Mutating an antibody Fv against a DUF3906 domain-containing protein

Target sequence: MNLYRFEVTLKGNEVIHVVIAAENDEDAFRLVDVEIEKHFLKLPEIQDISLYEKKKIRKGNGFVLSRLETA

Starting Fv: VH: EVQLQQSGTVLARPGTSVKMSCKASGYTFTDYNIHWVKQRPGQGLEWIGSINTKNGEANYKQKFKGKAKLTAVTSASTAYMEVNSLTNEDSAVYYCTRLGYNSKLDYWGQGTLVTVSA VL: DIQMTQTTSSLSASLGDRVTIGCRASQDIWRQVNWYQQKPDGAVRLLIYYASSLGSGVPSRFSGSGSGTHFSLTISNLEQEDIGTYFCHQQFTKPRTFGSGTKLEIK

The predicted pose of the binder on its target:
Amino acid sequence: MNLYRFEVTLKGNEVIHVVIAAENDEDAFRLVDVEIEKHFLKLPEIQDISLYEKKKIRKGNGFVLSRLETA
Amino acid sequence: EVQLQQSGTVLARPGTSVKMSCKASGYTFTDYNIHWVKQRPGQGLEWIGSINTKNGEANYKQKFKGKAKLTAVTSASTAYMEVNSLTNEDSAVYYCTRLGYNSKLDYWGQGTLVTVSA
Amino acid sequence: DIQMTQTTSSLSASLGDRVTIGCRASQDIWRQVNWYQQKPDGAVRLLIYYASSLGSGVPSRFSGSGSGTHFSLTISNLEQEDIGTYFCHQQFTKPRTFGSGTKLEIK
Repeated sequence: MNLYRFEVTLKGNEVIHVVIAAENDEDAFRLVDVEIEKHFLKLPEIQDISLYEKKKIRKGNGFVLSRLETA
Repeated sequence: EVQLQQSGTVLARPGTSVKMSCKASGYTFTDYNIHWVKQRPGQGLEWIGSINTKNGEANYKQKFKGKAKLTAVTSASTAYMEVNSLTNEDSAVYYCTRLGYNSKLDYWGQGTLVTVSA
Repeated sequence: DIQMTQTTSSLSASLGDRVTIGCRASQDIWRQVNWYQQKPDGAVRLLIYYASSLGSGVPSRFSGSGSGTHFSLTISNLEQEDIGTYFCHQQFTKPRTFGSGTKLEIK
């Protein structure tokens, strides 16, 4: 069981981050779509899904979610 | 029709900089990221980085951090790449391309040839 | 960084042939692979996305397959216009990486 963090680019170049718990990469990518469908009243179009981090689910593991400008 | 029109061929000397352009037309420029790709003579394609044309955030492959600078001017629907401290290793064709739906690089510019020679 | 390996650098085939171009990823990337064609004049276009989905306006003689670490592009019934170089490209994670390319020539 792993914790996945995705960067998702939506229609209009909007960027969100989606965190998924899944057994494998295939399920994790599929579940991104599922979570987005649950979250939005109108289903947004997805331009891109990019995996940022993958960690095993265990005590002490987590992600820092921050918005940083890069050059 | 979606088009990405790139600036013309550059002949440059070592140690100088070049700034090339990628003008978009036929779509809303701020709705799609622009990616940049390098191809040395006789070689394959190498991803340089991308720029979010809405918020101006750029991402770079590690080897290009500090070497390439990606910018976008929304009022001109134009993305730019500047490559500094030119060496022979920078002689290449540089492509801009649009990231479309389903993670597709769906439209490509014609390429800008940069030749660095003493 | 994920390395994409195309071990075959060039192929030569006859009109009407069926060819298969391979690509291997240095780690499991599920099916997050696209295929691109570069024509001899340098023009690049998308052929296949998500390992097997056909790009818009791409002839059905192009097909893609594979998942995990091994991927293939198949061109059936080769035509003269299919001359060019074919690249696989991973979109699993950043930095996005291309394979080294496979050049296709028609006898």

The site spans the target's helical D25, E26 and F29, strand residues including E7, N13 and Q47 to L51, and loop residues including K11, G12, E45 and E69 to A71. Binder residues are marked HC (heavy chain) or LC (light chain) and numbered sequentially along each chain; unmarked residues are the target's. All structures and binding changes here are computed, not measured. Each trial mutates the best design so far, called the template, and is compared with it.

Q: The starting Fv has no reliable pose to read contacts from. Does HC N59→F (CDR-H2) with LC F92→Y (CDR-L3) weaken or strengthen the association?

A: It greatly strengthens it in the prediction, and both mutations are kept. LC Y92 hydrogen-bonds to D25, packs against D25, F29 and L51, and pairs backbones with L51. Its added hydroxyl plausibly anchors the ring, but HC F59, though without a steady contact, may also contribute.

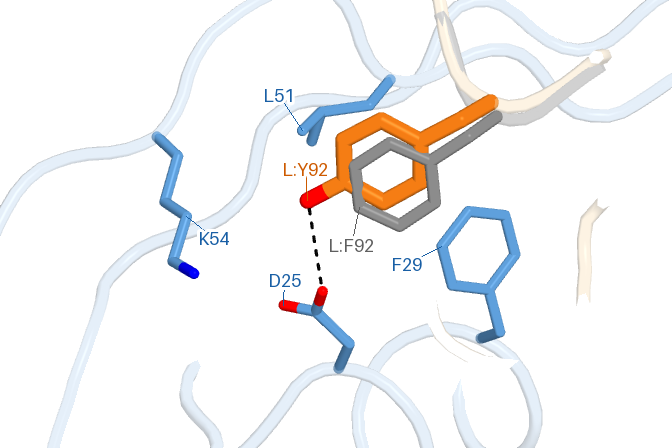
LC F92→Y near D25, F29, L51 and K54, with the old side chain gray, the new one orange and target residues blue. Throughout, dashed lines are the polar contacts of just the one model drawn; the description keeps to bonds found in a majority of the models.

Q: HC E57 (CDR-H2) and LC S52 (CDR-L2) make no lasting target contact. Which way does affinity move with HC E57→A and LC S52→T?

A: Upward, by prediction, and both join the template. Neither new residue holds a contact, so contacts do not explain the gain. Removing a negative charge may suit this acidic site.

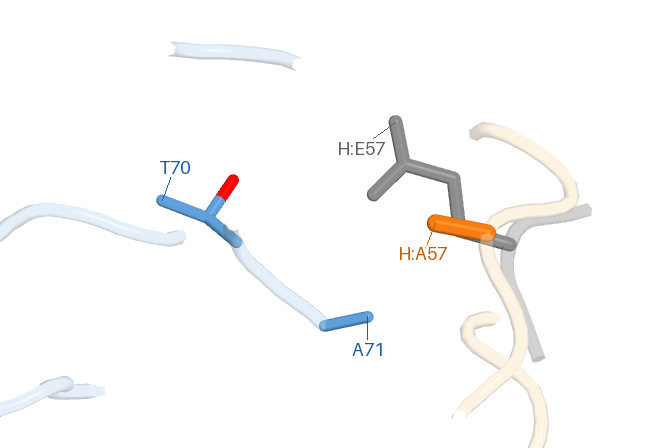
HC E57→A with T70 and A71.

Q: In CDR-H2, HC K54 hydrogen-bonds to the G12 backbone, packs on N13 and E14, and salt-bridges E14, while HC F59 has no steady partner. Are HC K54→D and HC F59→N worth making?

A: Probably not; predicted binding falls steeply. No reliable pose remains. Aspartate could repel E14, but undoing HC F59 may matter too.

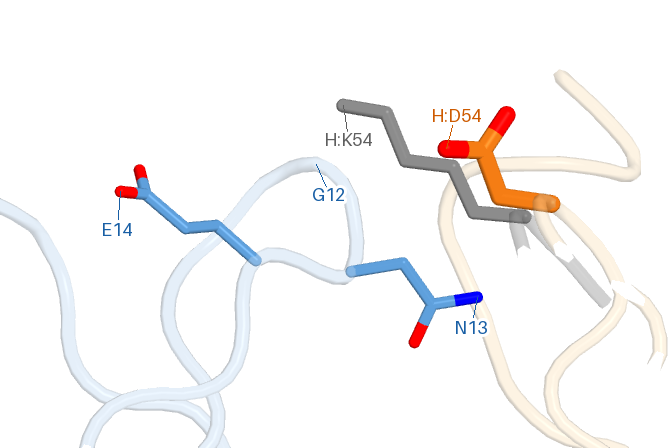
HC K54→D with G12, N13 and E14.

Q: HC N52 (CDR-H2) hydrogen-bonds to N13, and LC K94 (CDR-L3) salt-bridges E7. Would HC N52→S with LC K94→Q disrupt binding?

A: Yes, severely, in the model. The Fv no longer docks convincingly. Serine may fall short of N13 and neutral glutamine cannot form a salt bridge; either could be responsible.

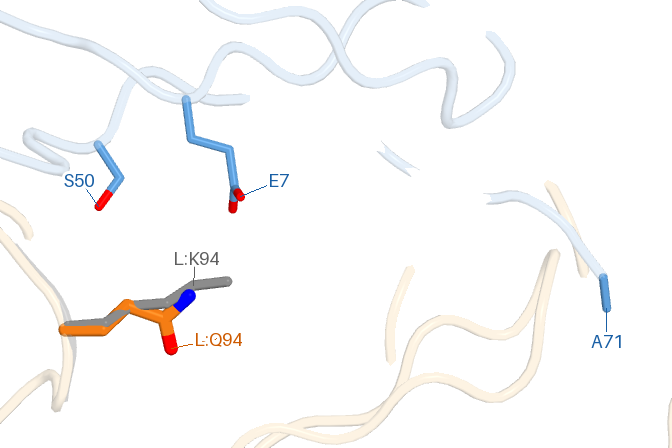
LC K94→Q with E7, S50 and A71.

Q: LC Q32 (CDR-L1) lies against F29, and HC F59 has no steady contact. What would you anticipate from LC Q32→R with HC F59→N?

A: A large predicted decline, leaving no dependable pose. Arginine may crowd F29. However, both trials restoring HC N59 lose the pose, so that reversion is also suspect.

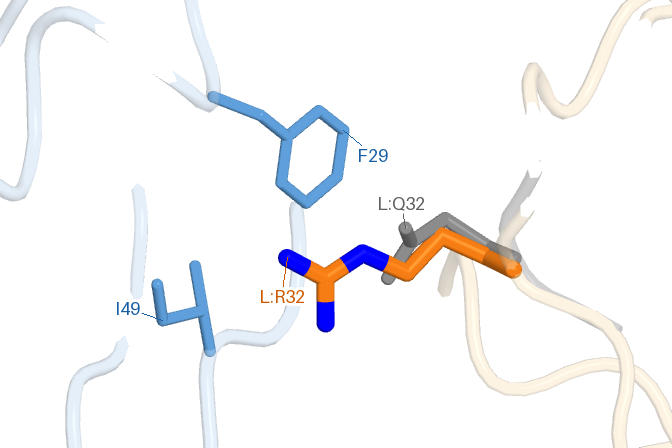
LC Q32→R with F29 and I49.

Q: LC W30 (CDR-L1) rests on the helix at E26 and F29. How does LC W30→F fare against the template?

A: It is predicted to fare far worse, with no settled pose. This lone mutation suggests that an aromatic ring is not enough: the helix seems to need tryptophan's broader surface.

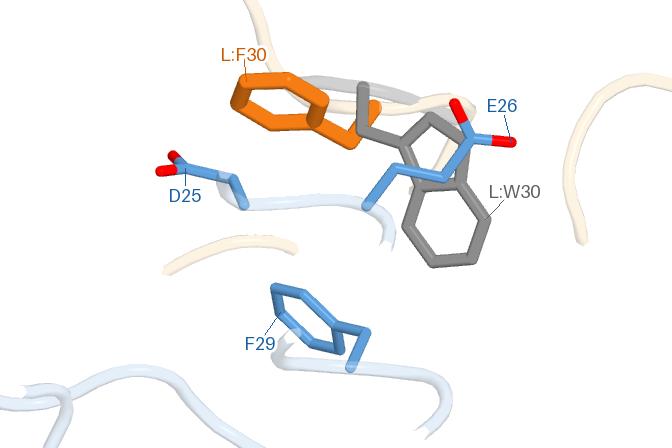
LC W30→F with D25, E26 and F29.

Q: HC D31 (CDR-H1) packs on G12 and hydrogen-bonds to Q47 through its backbone, while HC G100 (CDR-H3) grazes Q47. Does HC D31→G with HC G100→Y weaken or strengthen binding?

A: Neither, by prediction, so the template stays. HC G31 keeps the backbone bond, HC Y100 still only grazes Q47, and HC Y101 gains packing on E45. Neither original side chain appears essential.

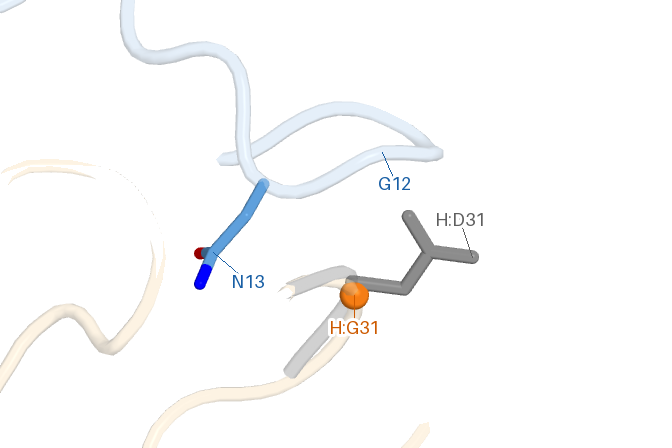
HC D31→G with G12 and N13.

Q: LC T93 (CDR-L3) packs on L51 and hydrogen-bonds to its backbone; HC G100 skims Q47. Which way does affinity move with LC T93→V and HC G100→A?

A: Sharply downward in the model. LC V93 only brushes S50 and L51, and HC A100 still skims Q47. Since HC position 100 has accepted tyrosine, losing threonine's hydroxyl is the likelier cause.

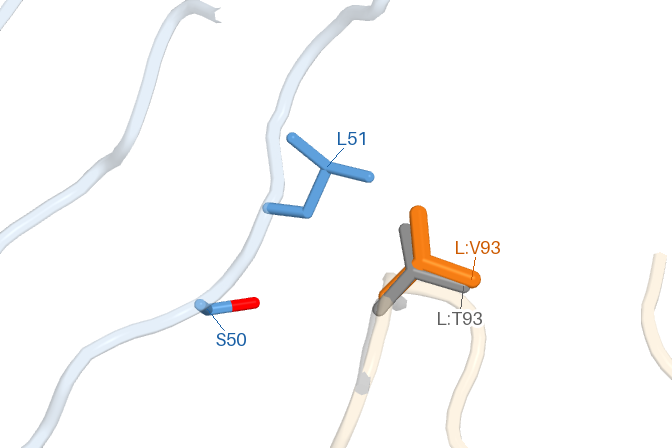
LC T93→V with S50 and L51.

Q: HC Y32 (CDR-H1) packs on Q47, and HC K54 engages G12, N13 and E14. Are HC Y32→H and HC K54→S worthwhile?

A: Probably not; a large loss of binding is predicted. Both smaller residues make only glancing contact, the E14 salt bridge goes, and packing on K11 and G12 is lost nearby. Both positions may need their reach.

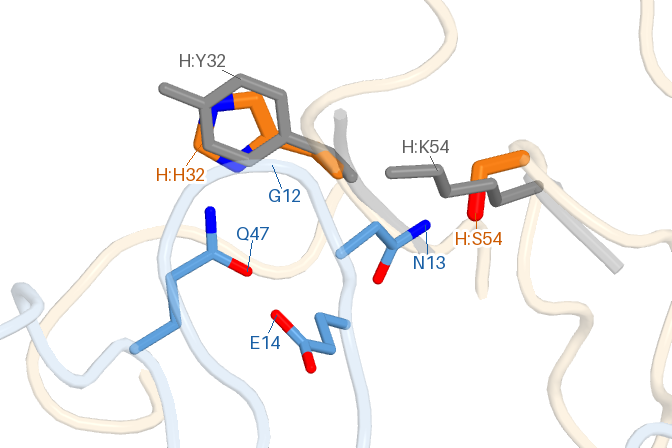
HC K54→S and HC Y32→H with G12, N13, E14 and Q47.

Q: HC S103 (CDR-H3) pairs backbones with Q47 and hydrogen-bonds to D48, and HC Y32 leans on Q47. Would HC S103→V with HC Y32→F disrupt binding?

A: Yes, heavily, the model predicts, and no clear pose survives. Each mutation removes a hydroxyl. Serine's bond to D48 looks the more direct loss, but the effects are not separated.

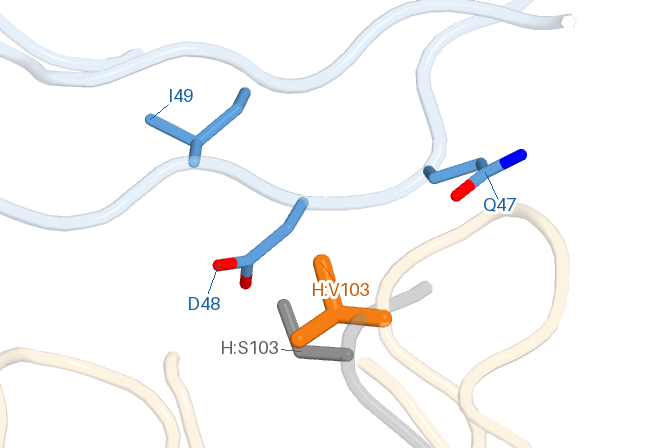
HC S103→V with Q47, D48 and I49.

Q: HC N33 (CDR-H1) hydrogen-bonds to N13. What would you anticipate from HC N33→R?

A: A large predicted improvement, and this becomes the template. HC R33 packs on N13, hydrogen-bonds to its side chain and backbone, and salt-bridges E69. Its length and positive charge probably let it join these two parts of the target. Framework HC W47 gains packing on A71, while HC K54 gives up its E14 salt bridge.

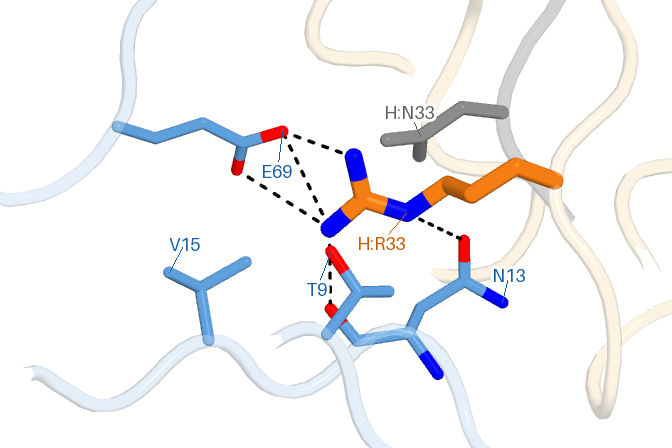
HC N33→R with T9, N13, V15 and E69.

Q: HC Y101 (CDR-H3) hydrogen-bonds to E45 and packs on E45 and Q47, while LC Y92 engages D25, F29 and L51. How does HC Y101→L with LC Y92→K fare?

A: Worse, by prediction. HC L101 keeps only the E45 packing. LC K92 salt-bridges D25 and retains F29 contact and the L51 backbone bond, but no longer packs on D25 or L51. The new charge pair apparently cannot make up for losing two tyrosines.

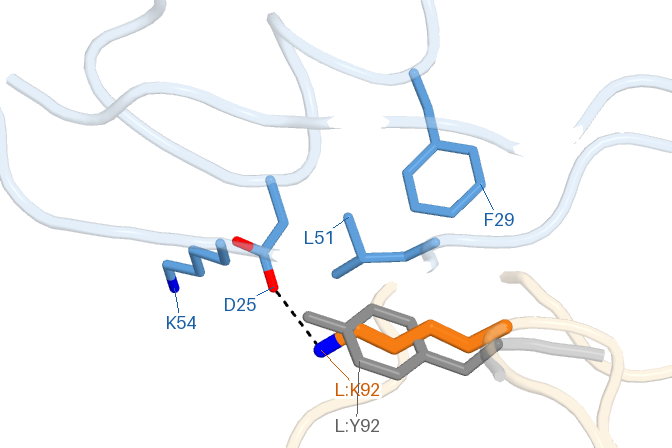
LC Y92→K with D25, F29, L51 and K54.

Q: HC T30 (CDR-H1) hydrogen-bonds to N13 through its backbone. Does HC T30→Y weaken or strengthen the association?

A: It weakens it in the model. The backbone bond persists and the ring adds no contact, while distant LC K94 loses hydrogen bonds to S50 and T70. The bulk may shift the whole pose, though local contacts do not show why.

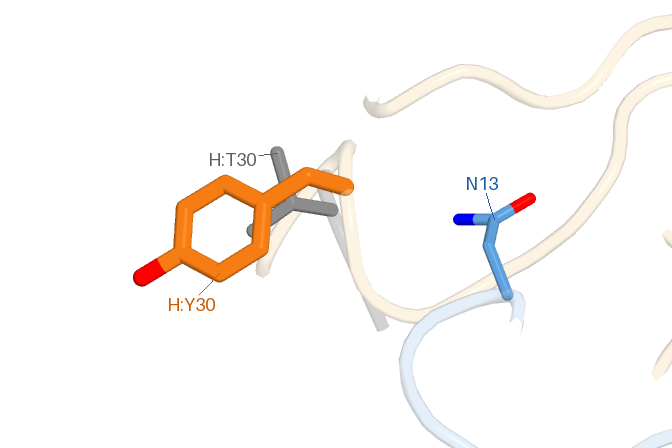
HC T30→Y with N13.

Q: HC D31 touches K11, G12 and Q47, and HC R33 links N13 to E69. Which way does affinity move with HC D31→S and HC R33→P?

A: Far downward, by prediction. HC S31 still makes backbone bonds, but HC P33 merely packs on N13, with no hydrogen bonds or salt bridge. Given the earlier tolerance of HC G31, losing arginine is probably the main cost.

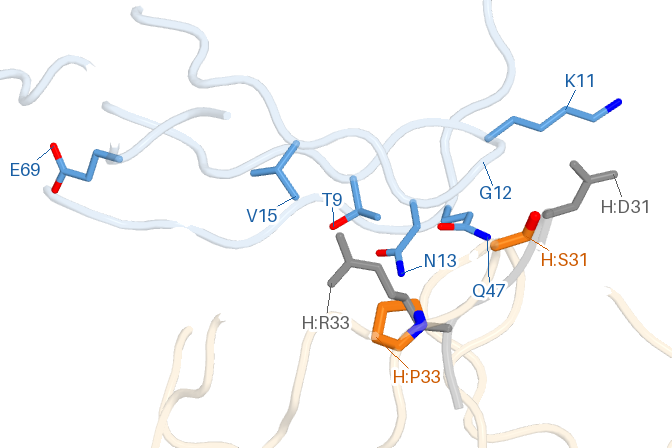
HC D31→S and HC R33→P with target residues including G12, N13, Q47 and E69.

Q: HC N52 now packs on N13 and hydrogen-bonds to its backbone, and LC T93 packs on L51. Are HC N52→H and LC T93→L worth making?

A: Probably not; binding is predicted to fall. Both keep their contacts, and HC H52 even adds a bond to N13. However, HC D31 and HC R33 lose bonds to the G12 and N13 backbones, so the larger residues may displace CDR-H1.

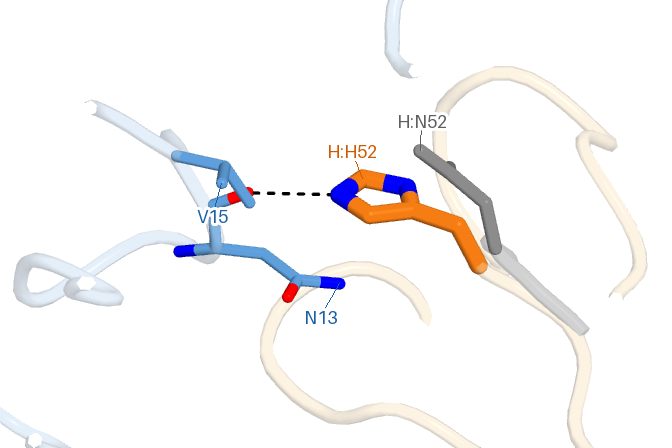
HC N52→H with N13 and V15, the old binder laid onto the new pose.

Q: HC T53 (CDR-H2) hydrogen-bonds twice to N13. LC K94 salt-bridges E7, packs on E7, S50 and A71, and hydrogen-bonds to S50 and T70. Would HC T53→L with LC K94→E disrupt binding?

A: Yes, greatly, in the prediction. Both new residues hardly reach the target. Leucine lacks threonine's hydroxyl and glutamate would repel E7, so both probably contribute.

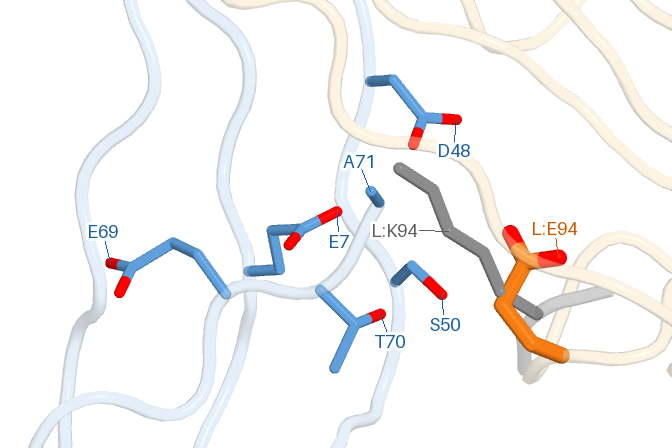
LC K94→E with target residues including E7, S50, T70 and A71.

The best design carries HC N33→R, HC E57→A, HC N59→F, LC S52→T and LC F92→Y. It has a confidently modelled interface and far better predicted binding than the start.

Final Fv: VH: EVQLQQSGTVLARPGTSVKMSCKASGYTFTDYRIHWVKQRPGQGLEWIGSINTKNGAAFYKQKFKGKAKLTAVTSASTAYMEVNSLTNEDSAVYYCTRLGYNSKLDYWGQGTLVTVSA VL: DIQMTQTTSSLSASLGDRVTIGCRASQDIWRQVNWYQQKPDGAVRLLIYYATSLGSGVPSRFSGSGSGTHFSLTISNLEQEDIGTYFCHQQYTKPRTFGSGTKLEIK

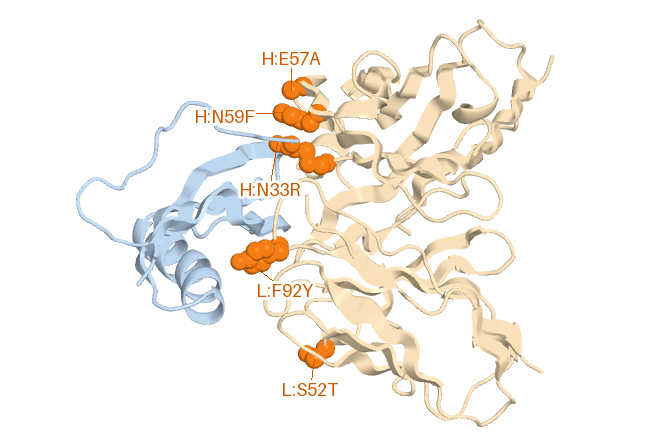
The final complex, with the target pale blue, the binder pale orange and the changed side chains as orange spheres.

The predictions favor positive side chains facing this target's acids: HC R33 at E69, LC K94 at E7 and LC R96 at D48. They favor broad aromatics, LC W30 and LC Y92, on the D25 to F29 helix, with HC Y32 and HC Y101 along Q47 and E45, and HC F59 finally resting on E69 and A71. Around G12 and N13 they favor hydrogen bonding from HC R33, HC N52, HC T53 and HC K54, and along the Q47 to L51 strand, backbone pairing and the small hydroxyl residues HC S103 and LC T93.

They disfavor shrinking LC W30, putting tyrosine at HC position 30, placing acids at HC position 54 or LC position 94, and swapping interface hydroxyl residues for hydrophobic ones. Only the preferences at HC 30, HC 33 and LC 30 rest on single mutations; the rest are inferred from paired changes or modelled contacts.